Mutating a minibinder against a 23S rRNA methyltransferase

The starting design was an 89-residue minibinder with no well-defined placement on its target, a 23S rRNA methyltransferase from Lactobacillales (possibly just one domain of it). All the structures and binding changes here were computed, and none was measured.

Target sequence: MKNWLKEGIQPTVVLVDPPRKGLTESFIKASSQTGADRIAYISCNVATMARDIKLYQELGYELQKVQPVDLFPQIHHVECVALLVRAD

Starting binder: QIYIRIYKNAFKDKEEGKKGLEKLLEFFEKAIEEEKNPELKRELRGRLEIFKIAAEWLSGDANLNILIYFPPFFPGLPYDFDGFIITAQ

The predicted pose of the binder on its target:
Amino acid sequence: MKNWLKEGIQPTVVLVDPPRKGLTESFIKASSQTGADRIAYISCNVATMARDIKLYQELGYELQKVQPVDLFPQIHHVECVALLVRAD
Amino acid sequence: QIYIRIYKNAFKDKEEGKKGLEKLLEFFEKAIEEEKNPELKRELRGRLEIFKIAAEWLSGDANLNILIYFPPFFPGLPYDFDGFIITAQ
């Protein structure tokens, strides 16, 4: 993770699809430091997604849209896709 | 234990970025087709559809460099870097 910052990798977008525990603070900070204009966050856990989005917002991103997706209604798992855009 | 998976993609322009994303989607579809556990296969198909939604939201710019971070739900995916998919500018 941190090695790609040292290599000068500068994505324009970041897509994350973390496990139920969500992202680490280290990853959120590192992905923000890339300067990416947009982050798409795919989540199976609304609580960890909300926590992680809050940290991204403290780092200069704004939540533009959230789309719940109910692909597995019989097991009551709701996935969400969130779009974060850099506010400058 | 969480592993970060990386695809290394080098793209020269916007069209190469889109082609790289299409190739990644084809790789996911092949990995899903090869999965023998029917419940995991169904879950992976659902995640691919969600991934397609996110990818569509991200593909509006002329210069698309995508960095992808996801859990190891696709066991056939190669792991070769920091768990990112990197497209060239």

Each round mutated the best design so far, called the parent sequence, and was compared with it. Mutations always refer to the binder.

Round 1 tried E43F in the second helix, and it scored about level with the parent sequence. Neither the glutamate nor the aromatic ring gave a reliable placement, so there were no contacts to interpret, and the mutation was dropped.

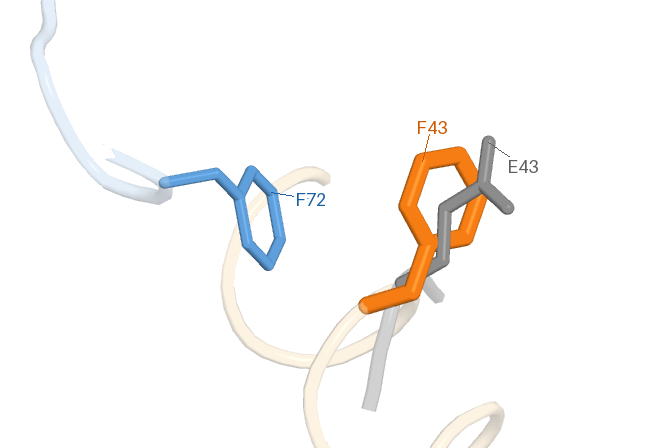
E43F near target F72, with the old side chain in gray, the new one in orange and target residues in blue. Dashes in these pictures mark polar contacts in a single prediction; the description keeps to bonds found in a majority of the models.

Round 2 made L67M in the second strand, with no appreciable change in predicted affinity. Exchanging a branched hydrophobic side chain for a flexible one left the binder's position just as uncertain, and leucine stayed.

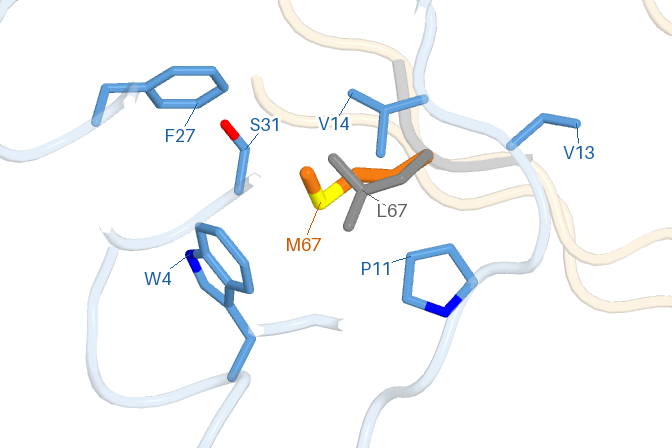
L67M with target W4, P11, V14 and F27.

Round 3 combined I50A in the second helix with I66A in the second strand, and the calculation favored the pair. The binder now had a defined pose, with its A50 against target I42 and its A66 grazing target P11 and V13. Removing bulk may have let helix and strand settle onto the target, though neither mutation could be credited alone. This became the parent sequence.

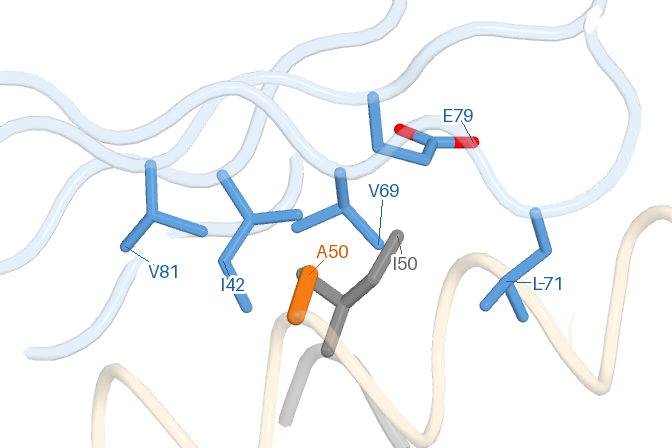
I50A with target I42, V69, L71, E79 and V81.

In round 4, R47M in the second helix was expected to reduce affinity. The arginine had formed a salt bridge with target D17, and with methionine the model could no longer place the binder reliably. That suggested the charge pair helped fix the helix in position, something an uncharged side chain could not do. R47 was kept.

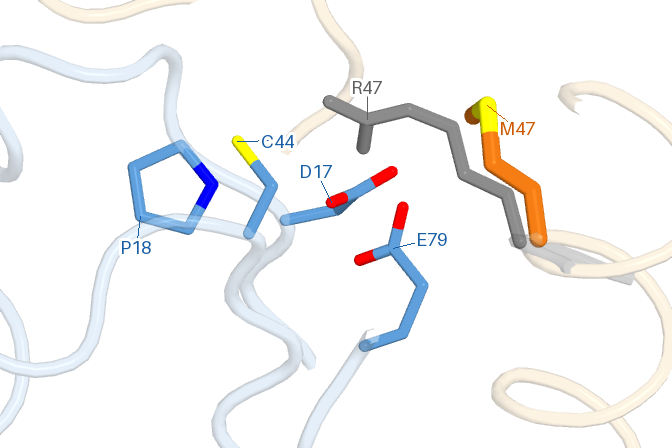
R47M with target D17, P18, C44 and E79.

Round 5 brought E49V, A50Y and F51M together, and the design scored below the parent sequence. These consecutive helix positions had rested on target L71, I42 and L15, respectively, and afterward the pose was undefined. Tyrosine may have been too large for the space alanine occupied, but the other two mutations could also have contributed. All three were discarded.

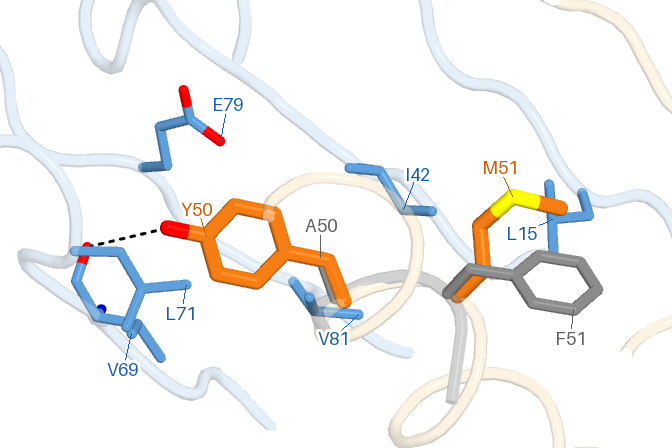
A50Y and F51M with target L15, I42, V69, L71 and V81.

Round 6 tested E43I, to which the calculation was essentially indifferent. The glutamate had only brushed target H77 and E79. Isoleucine packed against that histidine, and binder R47 picked up contact with target E79, but the extra packing brought no clear predicted gain. The parent sequence stood.

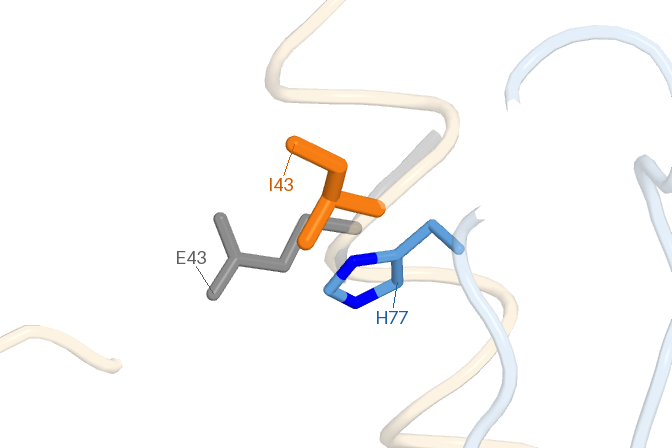
E43I beside target H77.

Round 7 introduced N65S in the second strand and left predicted affinity about unchanged. Serine gave up the asparagine's packing on target P11 and added a hydrogen bond to the backbone of target T12, while binder R45 lost contact with target F72. The backbone hydrogen bonds to target T12 and V13 survived, which probably explained the tolerance, since strand pairing runs through the main chain. N65 remained.

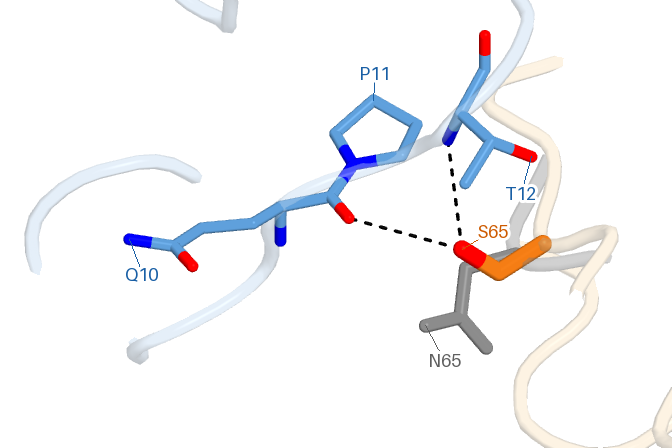
N65S with target Q10, P11 and T12.

Round 8 paired E49L with A66I, and the result scored roughly even with the parent sequence. The leucine reached target V69 as well as L71, which the glutamate had already touched. The isoleucine skimmed target V13 and L15 instead of P11 and V13. Binder F51 gained target I42, but binder A54 lost target L15 and I42, and binder R45 lost target F72. Gains and losses may have canceled, and neither mutation was kept. Restoring isoleucine at 66 without a clear penalty also hinted that I50A had mattered more in round 3.

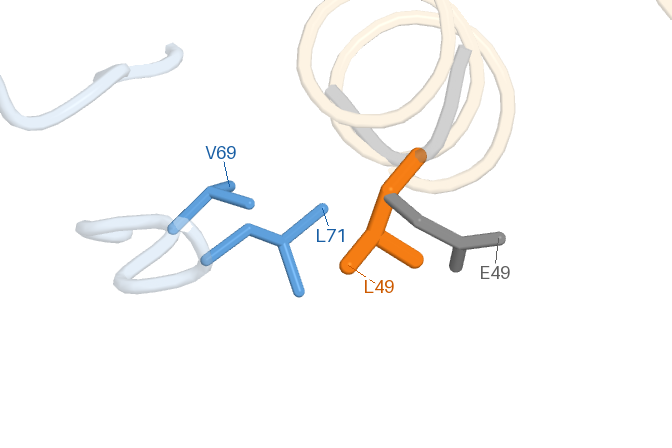
E49L with target V69 and L71.

In round 9, F51I with N65Q was neither favored nor disfavored. Binder position 51 traded target L15 for I42, staying on hydrophobic surface, and glutamine preserved the asparagine's packing and backbone bonds. Binder R47 added packing on target D17, while binder A54 lost target L15 and I42 and binder W57 lost its hydrogen bond to target R38. Both substitutions conserved the general chemistry, which may be why they were tolerated. Neither was carried forward.

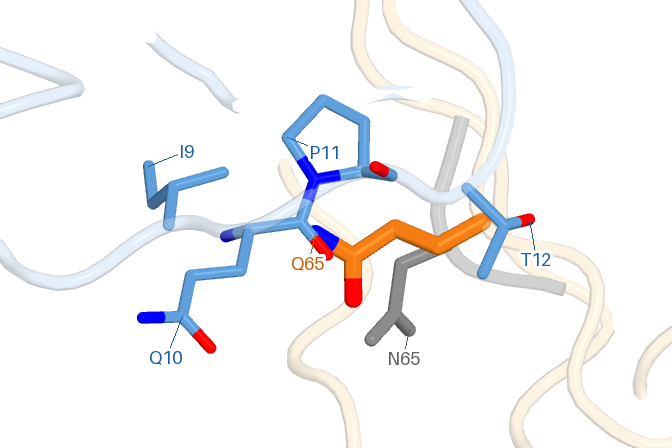
N65Q with target I9, Q10, P11 and T12.

Round 10 combined E43I, G46M and A66L, a set expected to enhance affinity. The helix glycine had hardly reached target V69, L71 and E79, whereas methionine lay across target V69, F72, I75, H77 and E79. Binder I43 packed on target H77, and binder L66 made firmer contact with target V13 than alanine had. Binder R47, E49 and F51 gained target E79, V69 and I42, respectively, although the same binder A54 and W57 contacts were lost as in round 9.

A long, flexible, nonpolar side chain suited that largely hydrophobic patch, and methionine also supports a helix better than glycine. G46M was therefore a plausible main contributor, but it was never separated from A66L. All three mutations entered the parent sequence.

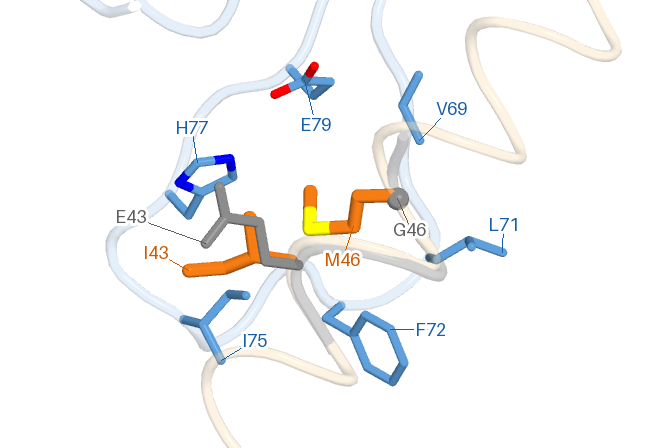
G46M and E43I with target V69, L71, F72, I75, H77 and E79.

Round 11 made the reversion I43E, which scored about the same as the parent sequence. Packing on target H77 disappeared, and the glutamate found no lasting partner. Binder M46 exchanged target I75 for L71, and binder R47 and F51 lost their packing on target E79 and I42. Together with round 6, this suggested that position 43 contributed little. Isoleucine stayed.

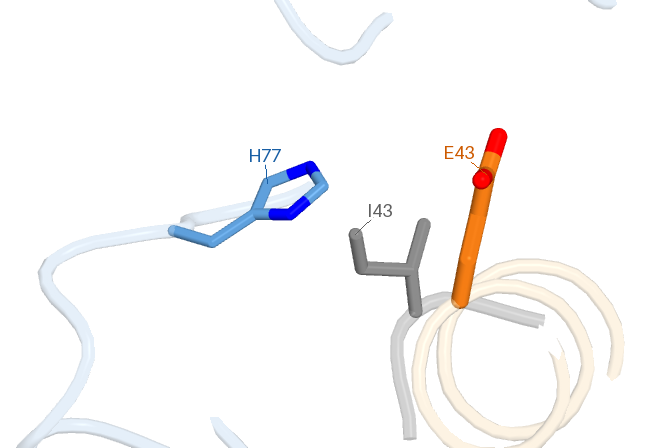
I43E beside target H77.

Round 12 tried L64A, in the loop just before the second strand, and the calculation strongly favored it. Both leucine and alanine packed on target V13, so the visible changes lay elsewhere. Binder A54 regained target L15 and I42, and binder W57 recovered its hydrogen bond to target R38, while binder D61 lost a salt bridge to that arginine. The smaller side chain may have let the helix seat more closely, though these contacts did not fully explain so large an effect. A64 was carried forward.

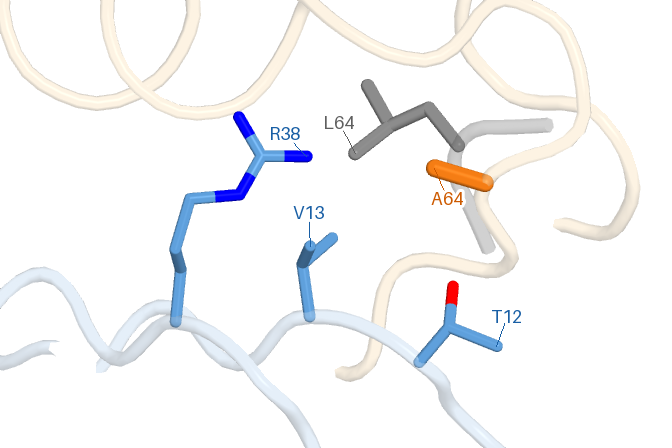
L64A with target T12, V13 and R38.

In round 13, P71E, in the loop just after the second strand, scored above the parent sequence. Proline had rested on target P18, whereas glutamate packed on target P19 and formed a backbone-to-backbone hydrogen bond with target D17. Proline has no amide hydrogen and restricts the chain, so replacing it probably let the strand pairing extend, with no obvious role for the new charge. The mutation was kept.

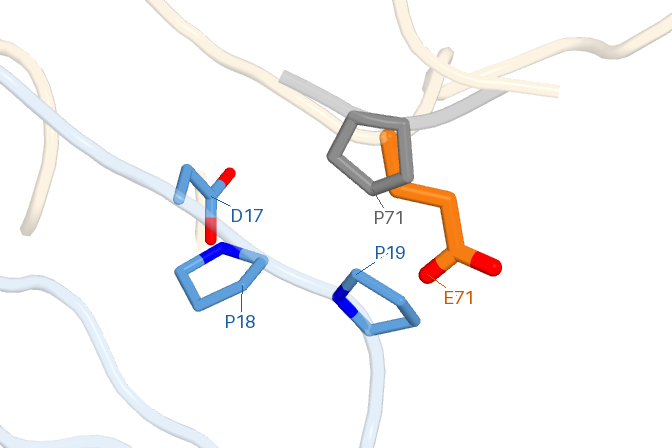
P71E with target D17, P18 and P19.

Round 14 put R47K and E49K into the second helix, and the calculation disfavored them. Binder K47 kept the salt bridge to target D17 and added one to target E79. Binder K49 bridged to target D70 and still touched target V69, but lost L71. Binder F51 gained target D17, and binder R45 lost target F72. The lost packing may have outweighed the new charge pairs, which often add little on an exposed surface, but the contacts did not settle the cause. Both mutations were dropped.

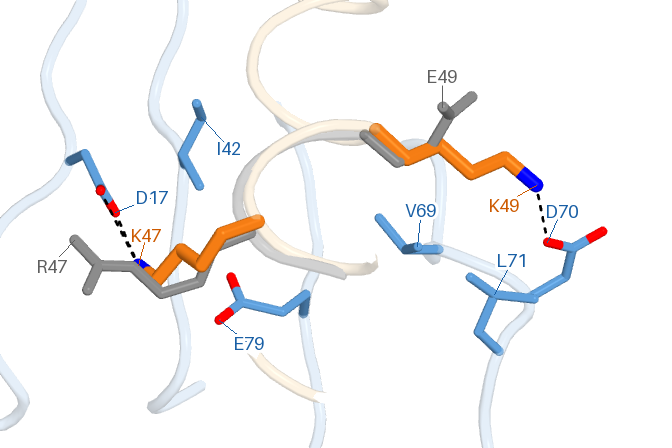
R47K and E49K with target D17, V69, D70, L71 and E79.

Round 15 tested two loop mutations, F11M and D61V, which together were expected to reduce affinity. Binder position 11 only grazed target V13 in either form. Valine packed on target V13 and R38, where aspartate had just skimmed R38. Binder F51 gained target D17, and binder L58 lost its hydrogen bond to target R38. That lost bond, or a disturbance to the binder's own fold, could have been responsible. The parent sequence was retained.

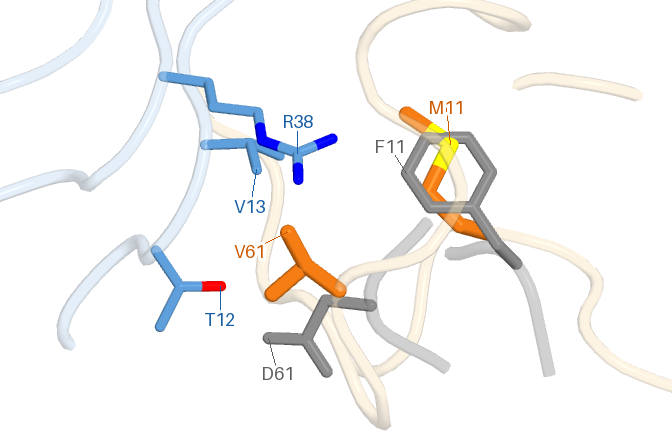
D61V and F11M with target T12, V13 and R38.

Round 16 made L67T in the second strand, and it scored far below the parent sequence. Leucine had packed among target W4, P11, V14 and F27, with backbone hydrogen bonds to target V13 and L15. Threonine held no consistent contact, and the pose shifted. Binder N65 lost its contacts with target Q10, P11 and T12, while binder I85 moved onto target W4 and F27 and binder I86 paired with target L15. A short, polar side chain apparently could not hold the strand at this hydrophobic site. The neutral L67M result did not conflict with this, since it came before there was a defined pose. Leucine stayed.

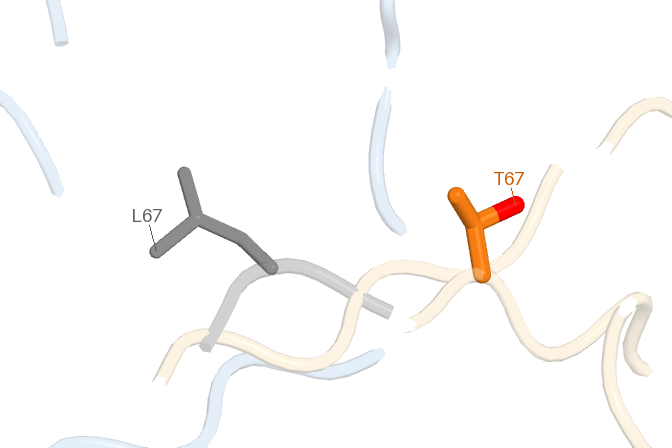
L67T, with the old binder laid onto the new pose and no target residue close enough to draw.

The best design overall came from round 13. It differed from the start by E43I, G46M, I50A, L64A, I66L and P71E, scored far above it, and had a confidently predicted interface.

Final binder: QIYIRIYKNAFKDKEEGKKGLEKLLEFFEKAIEEEKNPELKRILRMRLEAFKIAAEWLSGDANANLLIYFEPFFPGLPYDFDGFIITAQ

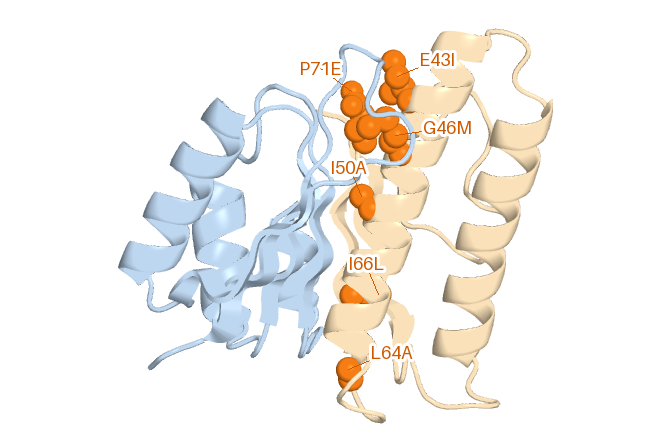
The final complex, with the target in pale blue, the binder in pale orange and the side chains that differ from the start as orange spheres.

For this target, the predictions favored a binder strand paired with the target backbone from T12 to D17, backed by a helix covering the neighboring hydrophobic surface. On the binder strand, that meant a substantial nonpolar side chain at 67 facing target W4 and F27, with Y69 against target V16, P18, L23 and F27. Position 65 tolerated several polar side chains. At the strand's ends, the calculation preferred a small residue at 64 and a backbone free to hydrogen bond at 71.

On the binder helix, the favored design had methionine at 46 over target V69, F72 and I75, arginine at 47 for target D17, and alanine at 50 against target I42. Binder W57 and L58 supplied broad packing around target V81, L83 and L15, though neither was varied, and position 43 mattered little. The predictions argued against a short polar residue at 67, removing the charge at 47, leucine at 64, proline at 71 and, more tentatively, bulk at 50. Extra contacts or salt bridges did not by themselves mean better predicted binding.